The target is a DUF1871 domain-containing protein from Paenibacillus, and the sequence may cover just one domain of it. The binder is an antibody Fv.

Target: MDKNLNEIKEIINEWNPIKIEPLLDDEYTVEVQLINDYLQKHEDITFSDLGEKINDIFDNKFKGYFIKTEESFYIAKKILKTK

Starting Fv: VH: QVQLQESGPGLVKPSETLSLTCTVSGGSINSGRYIWGWIRQPPGKGLEWIGSIFNNERINYNPSLKSRVTISVDTSKNQFSLKMNSMTAADTAVYYCARWILDDPGSDSPHPTEYIDYWGQGTLVTVSS VL: QSALTQPPSVSGAPGQRVAISCTGSSANIGAGYEVHWYQQLPRTAPKLLIYGANQRPSGVPDRFSGSQSGTSASLVITGLQPEDEADYFCQSRDDSGAYVVFGTGTKVTVL

A model of the two together, with the target as the first chain:
């Protein structure tokens, strides 16, 4: 079991950028997997690069509902700390 | 049971502003899974989306109508509203309020599933001098 | 923004099969947006018939089925009944994700 994947899920679900209520535990499963896959390919990633990727992932999935935000860079810092 | 009910004038003079309200009962407009919006249908013709609002924050309008349409929410009354300026005879239609559900089932679909699960009964608005 | 194209009308005798096409483009259905279908009986509001391309909500008979491939979708009614005489609209979204797009509508006539 990938411990980092579960930690990313917890961070993303707590953030809940679309503000879905009630939030299902698996609501962001695809987005979490995409973030994890990106981290696996980029060992020297900065929080700036990861934050931009997080914004792109959510903007692409939730066009019309998600607005790219500086919160994603804070979320990226949280995720990189779990590594 | 969620119900949507349109209210407002049935007759509007040319160049005036249409104001419609949708009252939601049996559920909260503050629920964060639903999108609330307006659709119109000219007599004998098809459906045209006017605009919608998600989470009292994300408003989207039909580009062809955007310059004269405003959608707003009154959470204290559990209502959302449509205001459409500069009405003409071409705006004569049945106006529906509607609720979309934003359903993201965890599938490999590239986008969330978003469909209308409740429609109001519709109200005819005639634009006539 | 572009509408989804449907035939203006289709007809069939009771018990027959009819199909309604919903033709879009890479700017909507082809961008991966699912197609939903609504039935509008005479002088009533539309109601949900099919969602997510092929899912039937509770209460919709299994003689209604939907499919989607590429830039198009299809609604099929088998065992056509007199009460199926109605207008049918498909619905998707454009590739910006912000705009709802309806089909032009199809009148089904039961002969």
């Amino acid at each position: 079991m990938d411990k980092n994947l579960n930690e990313i899920k917890e961070i993303i679900n707590e953030w809940n950028p679309i503000k879905i209520e009630p939030l299902l535990d698996d609501e962001y499963t695809v987005e979490v997997q995409l973030i994890n896959d990106y981290l696996q390919k980029h060992e020297d990633i900065t929080f700036s690069d990861l934050g931009e990727k997080i914004n792109d992932i959510f903007d692409n999935k939730f066009k019309g509902y998600f607005i790219k935000t500086e919160e994603s860079f804070y979320i990226a810092k949280k995720i990189l700390k779990t590594k | 049971q969620v119900q949507l009910q349109e209210s407002g004038p049935g007759l509007v003079k040319p160049s005036e502003t249409l104001s419609l309200t949708c009252t939601v009962s049996g559920g909260s407009i503050n629920s964060g899974r639903y999108i609330w919006g307006w659709i119109r249908q000219p007599p004998g013709k098809g459906l045209e989306w006017i605009g919608s609002i998600f989470n009292n924050e994300r408003i989207n309008y039909n580009p062809s109508l955007k310059s004269r349409v405003t959608i707003s929410v009154d959470t204290s009354k559990n209502q959302f509203s449509l205001k459409m300026n500069s009405m003409t005879a071409a705006d004569t239609a049945v106006y529906y309020c509607a609720r979309w559900i934003l359903d993201d089932p965890g599938s490999d679909s590239p986008h969330p599933t978003e469909y209308i699960d409740y429609w109001g009964q519709g109200t005819l608005v005639t634009v006539s001098s | 923004q572009s509408a989804l194209t449907q035939p203006p009308s289709v007809s069939g005798a009771p018990g027959q099969r009819v199909a309604i096409s919903c033709t879009g483009s890479s700017a909507n259905i082809g961008a991966g947006y699912e197609v939903h279908w609504y039935q509008q009986l005479p002088r009533t509001a539309p109601k949900l018939l099919i969602y997510g391309a092929n899912q039937r909500p509770s209460g919709v008979p299994d003689r209604f089925s939907g499919s989607q491939s590429g830039t198009s979708a299809s609604l099929v009614i088998t065992g056509l009944q007199p009460e199926d005489e109605a207008d049918y609209f498909c619905q998707s979204r454009d590739d910006s994700g912000a705009y709802v797009v309806f089909g032009t509508g199809t009148k089904v006539t039961v002969l």

The site is mostly loop, running over target I18 to D26 and F62 to I67, with E27, N60 and K61 in helices. Binder residues are marked HC (heavy chain) or LC (light chain), and unmarked residues belong to the target. Numbering is sequential along each chain. All structures and changes in binding here are predicted, not measured.

## Candidate 1

HC R33->K changes a CDR-H1 arginine that forms a salt bridge with E27 and a hydrogen bond to the P22 backbone. Under this mutation, predicted binding is worse. The variant cannot be placed reliably on the target. Lysine keeps the charge, so arginine's reach and branched hydrogen-bond donors probably matter. The starting Fv remains the current lead.

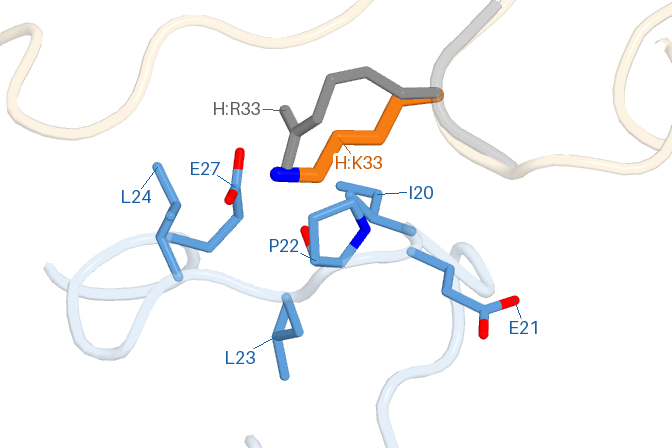
HC R33->K laid onto the earlier pose near P22 and E27, with the old side chain gray, the new one orange and target residues blue. Here and below, any dashes link polar atoms that lie close in one sampled model; the text goes by what most predictions agree on, which may be fewer bonds.

## Candidate 2

HC N60->H is paired with LC R93->K. The CDR-H2 asparagine hydrogen-bonds to the G64 backbone, and the CDR-L3 arginine to Y65. Against the current lead, the pair is predicted to make a better binder.

Both bonds survive, and the histidine also rests against G64. HC G32 gains a backbone-to-backbone bond with E21, and HC H111 a bond to the K61 backbone. A flat ring may suit the exposed backbone of a glycine, though neither mutation is isolated. Both are carried forward.

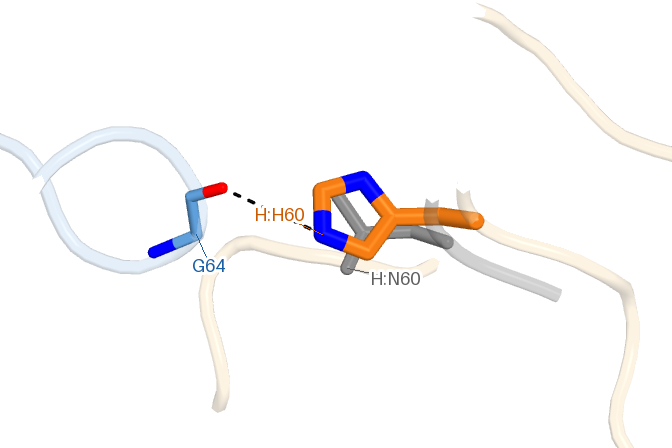
HC N60->H beside G64.

## Candidate 3

The mutations are HC I35->L and HC R58->A. The isoleucine lies against Y65, while the arginine bonds to the Y65 backbone and contacts I67. Compared with the current lead, this candidate shows a loss of predicted affinity.

Leucine still meets Y65, but alanine only grazes G64 and Y65, and HC E114 stops packing against the tyrosine. Thinner coverage of this loop is the likely cost. Neither mutation is kept.

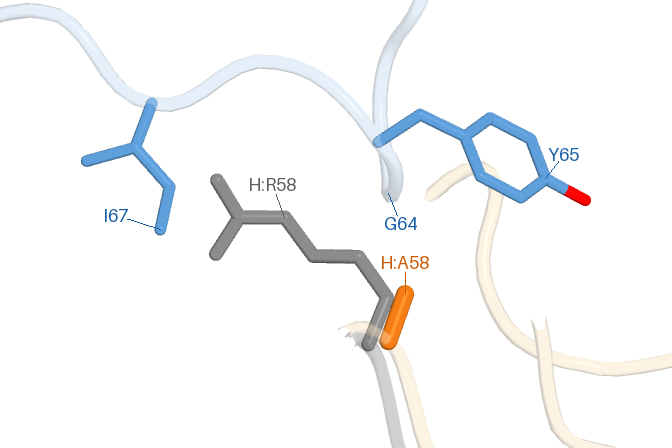
HC R58->A near G64, Y65 and I67.

## Candidate 4

This candidate combines HC R33->Y, HC R58->K, LC Y33->R and LC S96->A. The arginines hold P22 and E27, and Y65 and I67, respectively. Both LC residues brush K63, the serine also G64. The predicted effect on binding is unfavorable.

The Fv docks differently: HC Y33 meets F47 and K77, HC K58 pairs with E52, and LC R33 with E71. Replacing both arginines may remove what anchored the original pose. The lead stands.

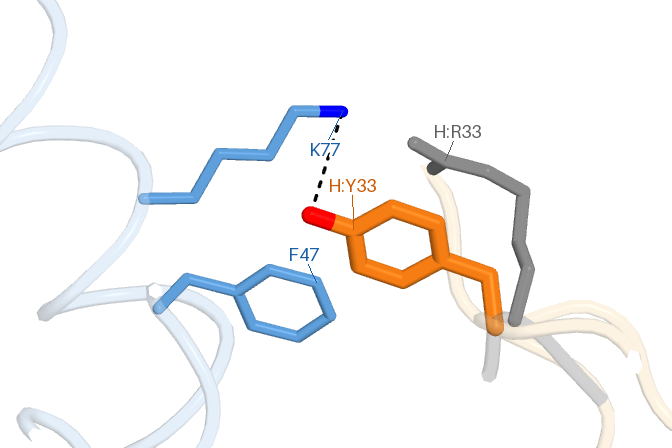
HC R33->Y near F47 and K77, with the old binder laid onto the new pose.

## Candidate 5

HC G32->N comes with HC P105->K. The glycine makes the backbone bond with E21, and the CDR-H3 proline sits against E27. After these mutations, the binder is expected to hold the target more loosely than the current lead does.

Lysine contacts L24 and D26, but asparagine loses the E21 bond. HC N55 and HC E57 lose their links to K19, and HC D104 comes close to the like-charged E27. A side chain at HC 32 may disturb the fit along K19 to E21. The pair is dropped.

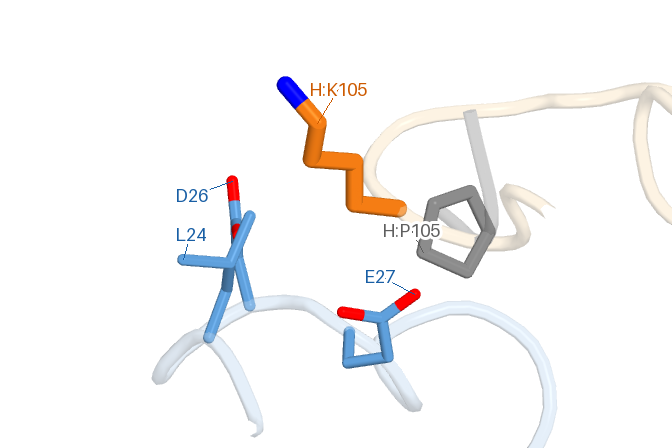
HC P105->K near L24, D26 and E27.

## Candidate 6

HC G32->N is joined by HC H60->L, HC P112->V and LC K93->L. The old residues bond to E21, bond to G64, lie against K61 and F62, and bond to Y65, respectively. Under this set, modelled binding is worse.

Valine adds a backbone bond with K61, but the bonds from the other three positions vanish, as do those from HC N55 to K19, HC R58 to Y65 and HC S109 to K61. The added packing apparently cannot replace the polar contacts. The lead is unchanged.

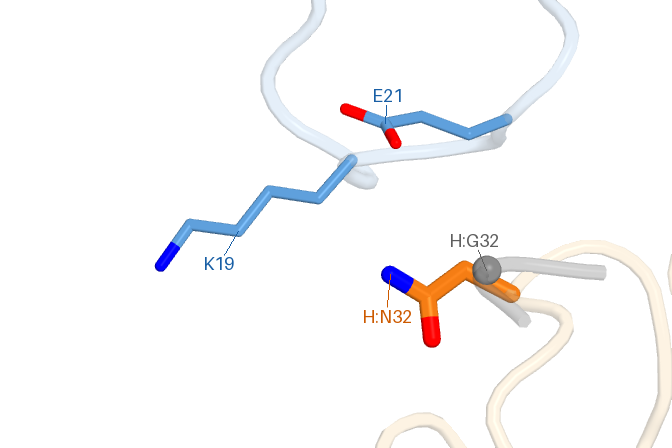
HC G32->N near K19 and E21.

## Candidate 7

HC P105->K is now tried alone, replacing the proline that sits against E27. Against the current lead, it is predicted to give a better binder.

Lysine lies along L24 and E27 and forms a salt bridge with D26, so a long, positive side chain seems to suit this acidic patch. HC L102 also reaches Y65, although HC S109 loses its K61 bond. Candidate 5 differs only by HC G32->N, which therefore accounts for that loss. HC K105 joins the lead.

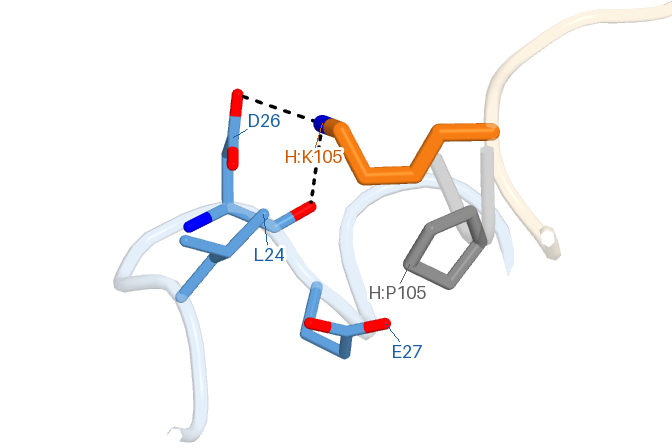
HC P105->K with L24, D26 and E27.

## Candidate 8

HC G32->L and HC L102->I replace the glycine bonded to E21 and the leucine touching Y65. Compared with the current lead, the candidate shows a large loss of predicted affinity.

No dependable pose emerges, so contacts cannot explain the result. Poor tolerance of a side chain at HC 32 would fit, but branching at HC 102 could contribute. Both mutations are set aside.

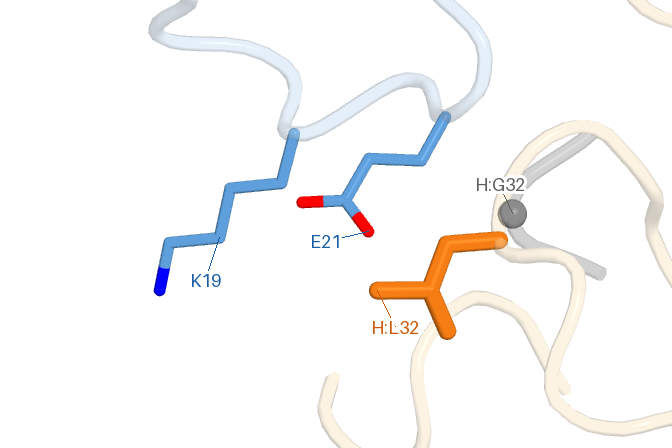
HC G32->L near K19 and E21.

## Candidate 9

HC G32->L is combined with HC R58->K, HC L102->A and HC E114->D. The glycine bonds to E21. The other three all contact Y65, the arginine and glutamate with hydrogen bonds. The predicted effect on binding is strongly unfavorable.

Again the pose is uncertain. Shortening the side chains around Y65 while adding bulk beside E21 plausibly weakens both sides of the site. Nothing carries forward.

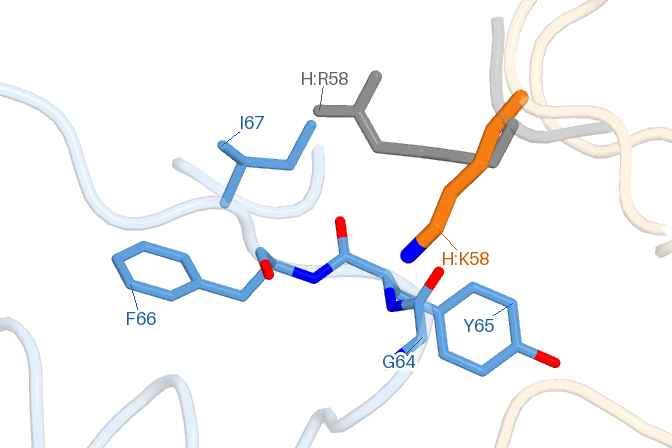
HC R58->K laid onto the earlier pose near G64, Y65 and I67.

## Candidate 10

The mutations are HC I101->V, HC D104->S, HC P112->A and LC P57->A. The aspartate contacts F62 and sits close to the like-charged E27, and HC P112 lies against K61 and F62. The other two make no lasting target contact. After these changes, the binder is expected to grip more tightly than the current lead.

Serine hydrogen-bonds to the side chain and backbone of E27, and its own backbone bonds to K61. HC A112, with the backbone NH that proline lacks, bonds to the K61 backbone. Both still touch F62. LC K93 gains a bond to the K63 backbone, while HC R58 loses its bond to Y65. Relieved repulsion and the new bonds probably explain the gain, though no mutation is isolated. All four enter the lead.

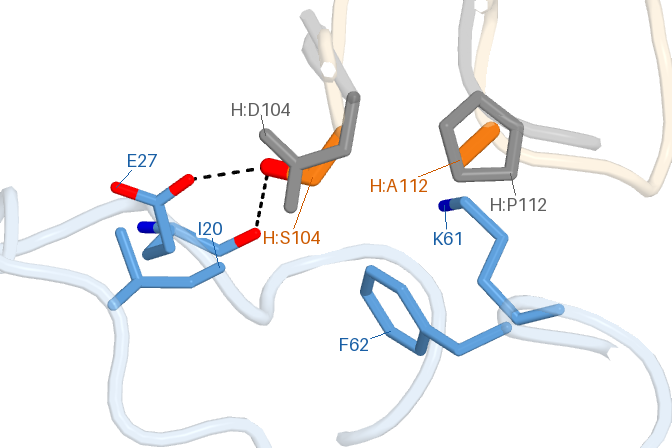
HC D104->S and HC P112->A near E27, K61 and F62.

## Candidate 11

HC I29->V trims a CDR-H1 residue with no stable target contact. Under this mutation, predicted binding is essentially unaffected. Valine also stays clear of the target, which likely explains the result, and HC H111 picks up some packing against N60. The lead keeps its isoleucine.

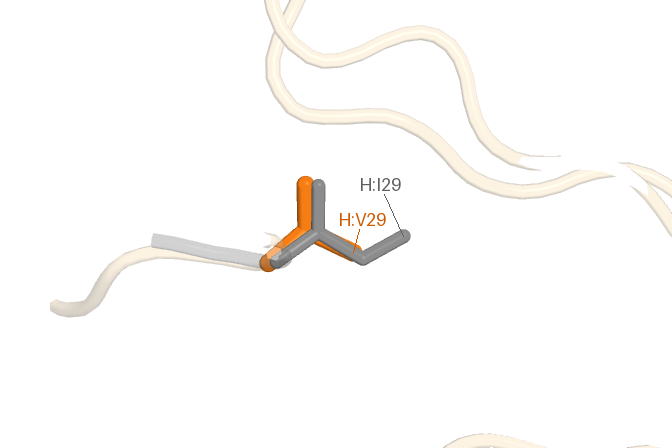
HC I29->V, with no target residue close enough to be drawn.

## Candidate 12

HC P110->E accompanies HC A112->Q. The proline skims N60 and K61, and the alanine bonds to the K61 backbone and touches F62. Against the current lead, the pair is predicted to make a poorer binder.

Glutamate adds a bond to N60, glutamine keeps the alanine's contacts, and LC K93 switches from K63 to Y65. These contacts do not explain the loss, though removing the proline may loosen CDR-H3. Neither mutation is retained.

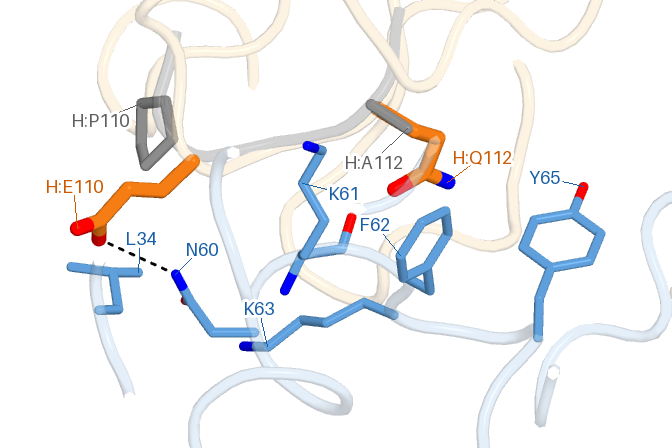
HC A112->Q and HC P110->E near N60, K61 and F62.

## Candidate 13

HC S104->D and HC K105->R change the serine bonded to E27 and K61 and the lysine paired with D26. Compared with the current lead, the candidate shows a loss of predicted affinity.

Aspartate forms a salt bridge with K61 but gives up the E27 bonds and approaches the like-charged E31. Arginine lies along L24, D26 and E27 without a salt bridge, and HC G32 loses its E21 bond. Either mutation could be spoiling the match to the acidic patch. The lead stays.

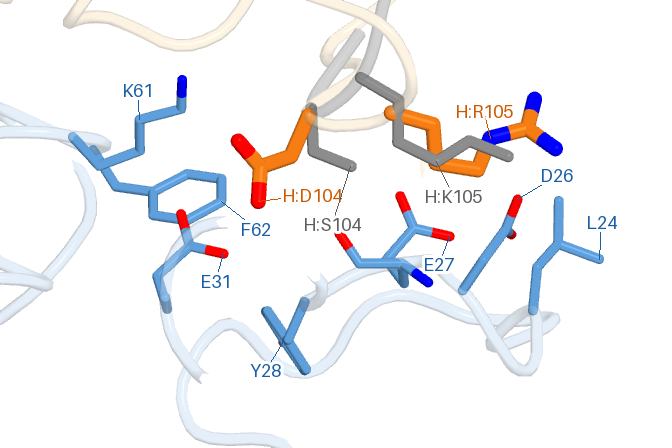
HC S104->D and HC K105->R near D26, E27, E31 and K61.

## Candidate 14

HC G32->Y is paired with HC S104->D, replacing the glycine bonded to E21 and the serine bonded to E27 and K61. The predicted effect on binding is strongly unfavorable.

Aspartate again pairs with K61 and sits near E31. Tyrosine keeps the E21 backbone bond, yet HC R33 loses packing against E21 and P22, and HC N55 its K19 bond. Bulk at HC 32 may therefore displace neighboring contacts even when that bond survives. Both mutations are discarded.

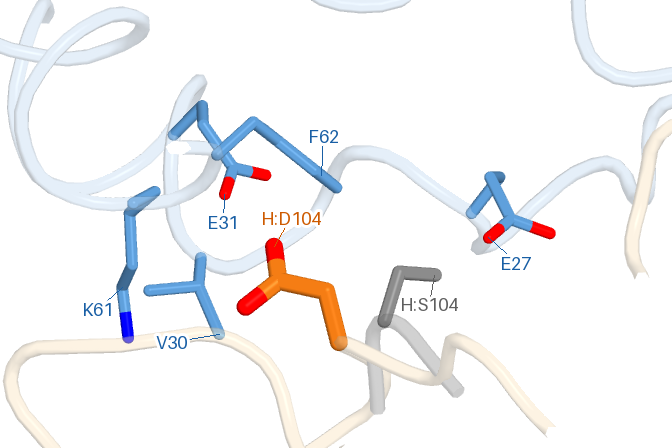
HC S104->D near E27, E31, K61 and F62.

## Candidate 15

This candidate carries HC R33->W, HC F54->I, HC A112->Q and LC K93->I. The arginine spans I20 to P22 and pairs with E27, and the phenylalanine rests against I18 and Y65. The alanine and lysine bond to the K61 and K63 backbones, respectively. After these mutations, the binder is expected to hold far more loosely than the current lead.

No trustworthy pose is found. Losing the arginine is a likely factor, as in candidate 1, but the other mutations may add to it. The lead holds.

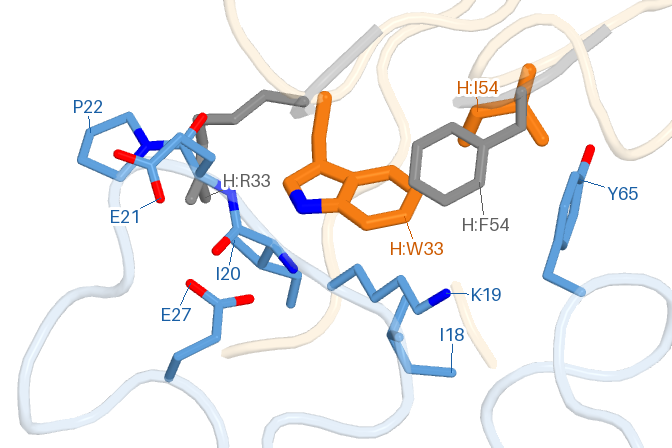
HC R33->W and HC F54->I near I18, P22, E27 and Y65.

## Candidate 16

The mutations are HC I35->M, HC S104->T, LC Y33->R and LC D95->A. The isoleucine meets Y65, the serine bonds to E27 and K61, and both LC residues only graze K63. Under this set, predicted binding is worse.

Methionine and the new LC residues make much the same contacts. Threonine keeps the bond to the E27 side chain but not its backbone, HC K105 no longer lies against E27, and LC K93 loses its K63 bond. The extra methyl may crowd E27, though it is not tested alone. None is adopted.

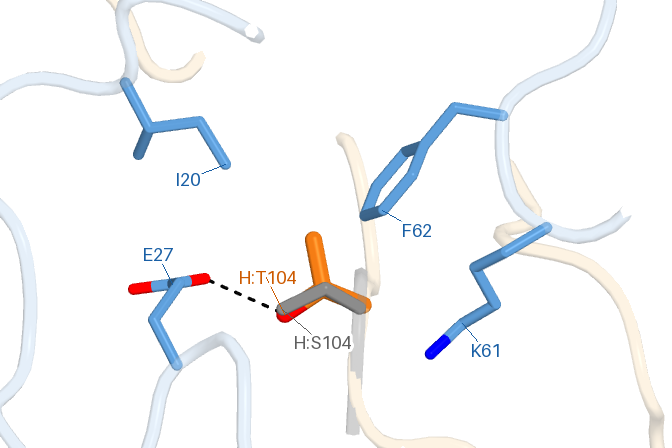
HC S104->T near E27, K61 and F62.

## What the predictions favor

The best design is candidate 10, carrying HC N60->H, HC I101->V, HC D104->S, HC P105->K, HC P112->A, LC P57->A and LC R93->K. It is predicted to bind far better than the starting Fv, with moderate confidence in the modelled interface.

Final Fv: VH: QVQLQESGPGLVKPSETLSLTCTVSGGSINSGRYIWGWIRQPPGKGLEWIGSIFNNERIHYNPSLKSRVTISVDTSKNQFSLKMNSMTAADTAVYYCARWVLDSKGSDSPHATEYIDYWGQGTLVTVSS VL: QSALTQPPSVSGAPGQRVAISCTGSSANIGAGYEVHWYQQLPRTAPKLLIYGANQRASGVPDRFSGSQSGTSASLVITGLQPEDEADYFCQSKDDSGAYVVFGTGTKVTVL

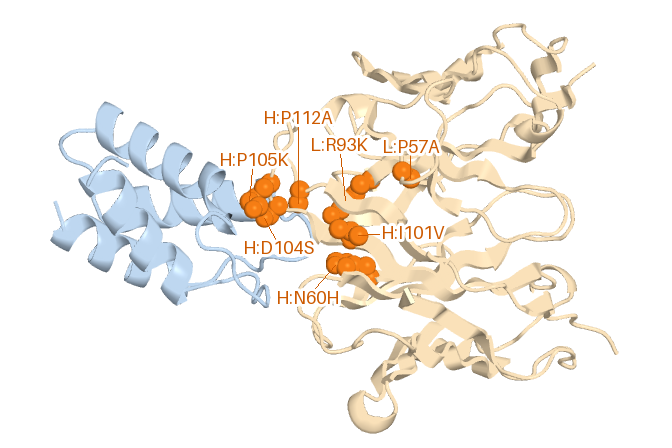
The final complex, with the target pale blue, the binder pale orange and side chains that differ from the start as orange spheres.

At the acidic patch around D26 and E27, the predictions favor arginine at HC 33, lysine at HC 105 and a small, neutral hydrogen-bond donor, serine, at HC 104. Along I18 to E21, they favor glycine at HC 32, with HC N55 bonding to the backbone and HC E57 pairing with K19.

Around Y65, the best design keeps hydrophobic HC I35 and HC F54 and long, polar HC R58 and HC E114. The backbone from K61 to G64 takes hydrogen bonds from HC A112, LC K93 and HC H60. Support for these choices, and for the serine, comes from combined mutations or from contacts alone.

The predictions argue against replacing HC R33, even with lysine, and against adding a side chain at HC 32. Less firmly, they also disfavor an acid at HC 104, shorter side chains around Y65, and hydrophobic residues in place of the hydrogen-bond donors facing K63 to Y65.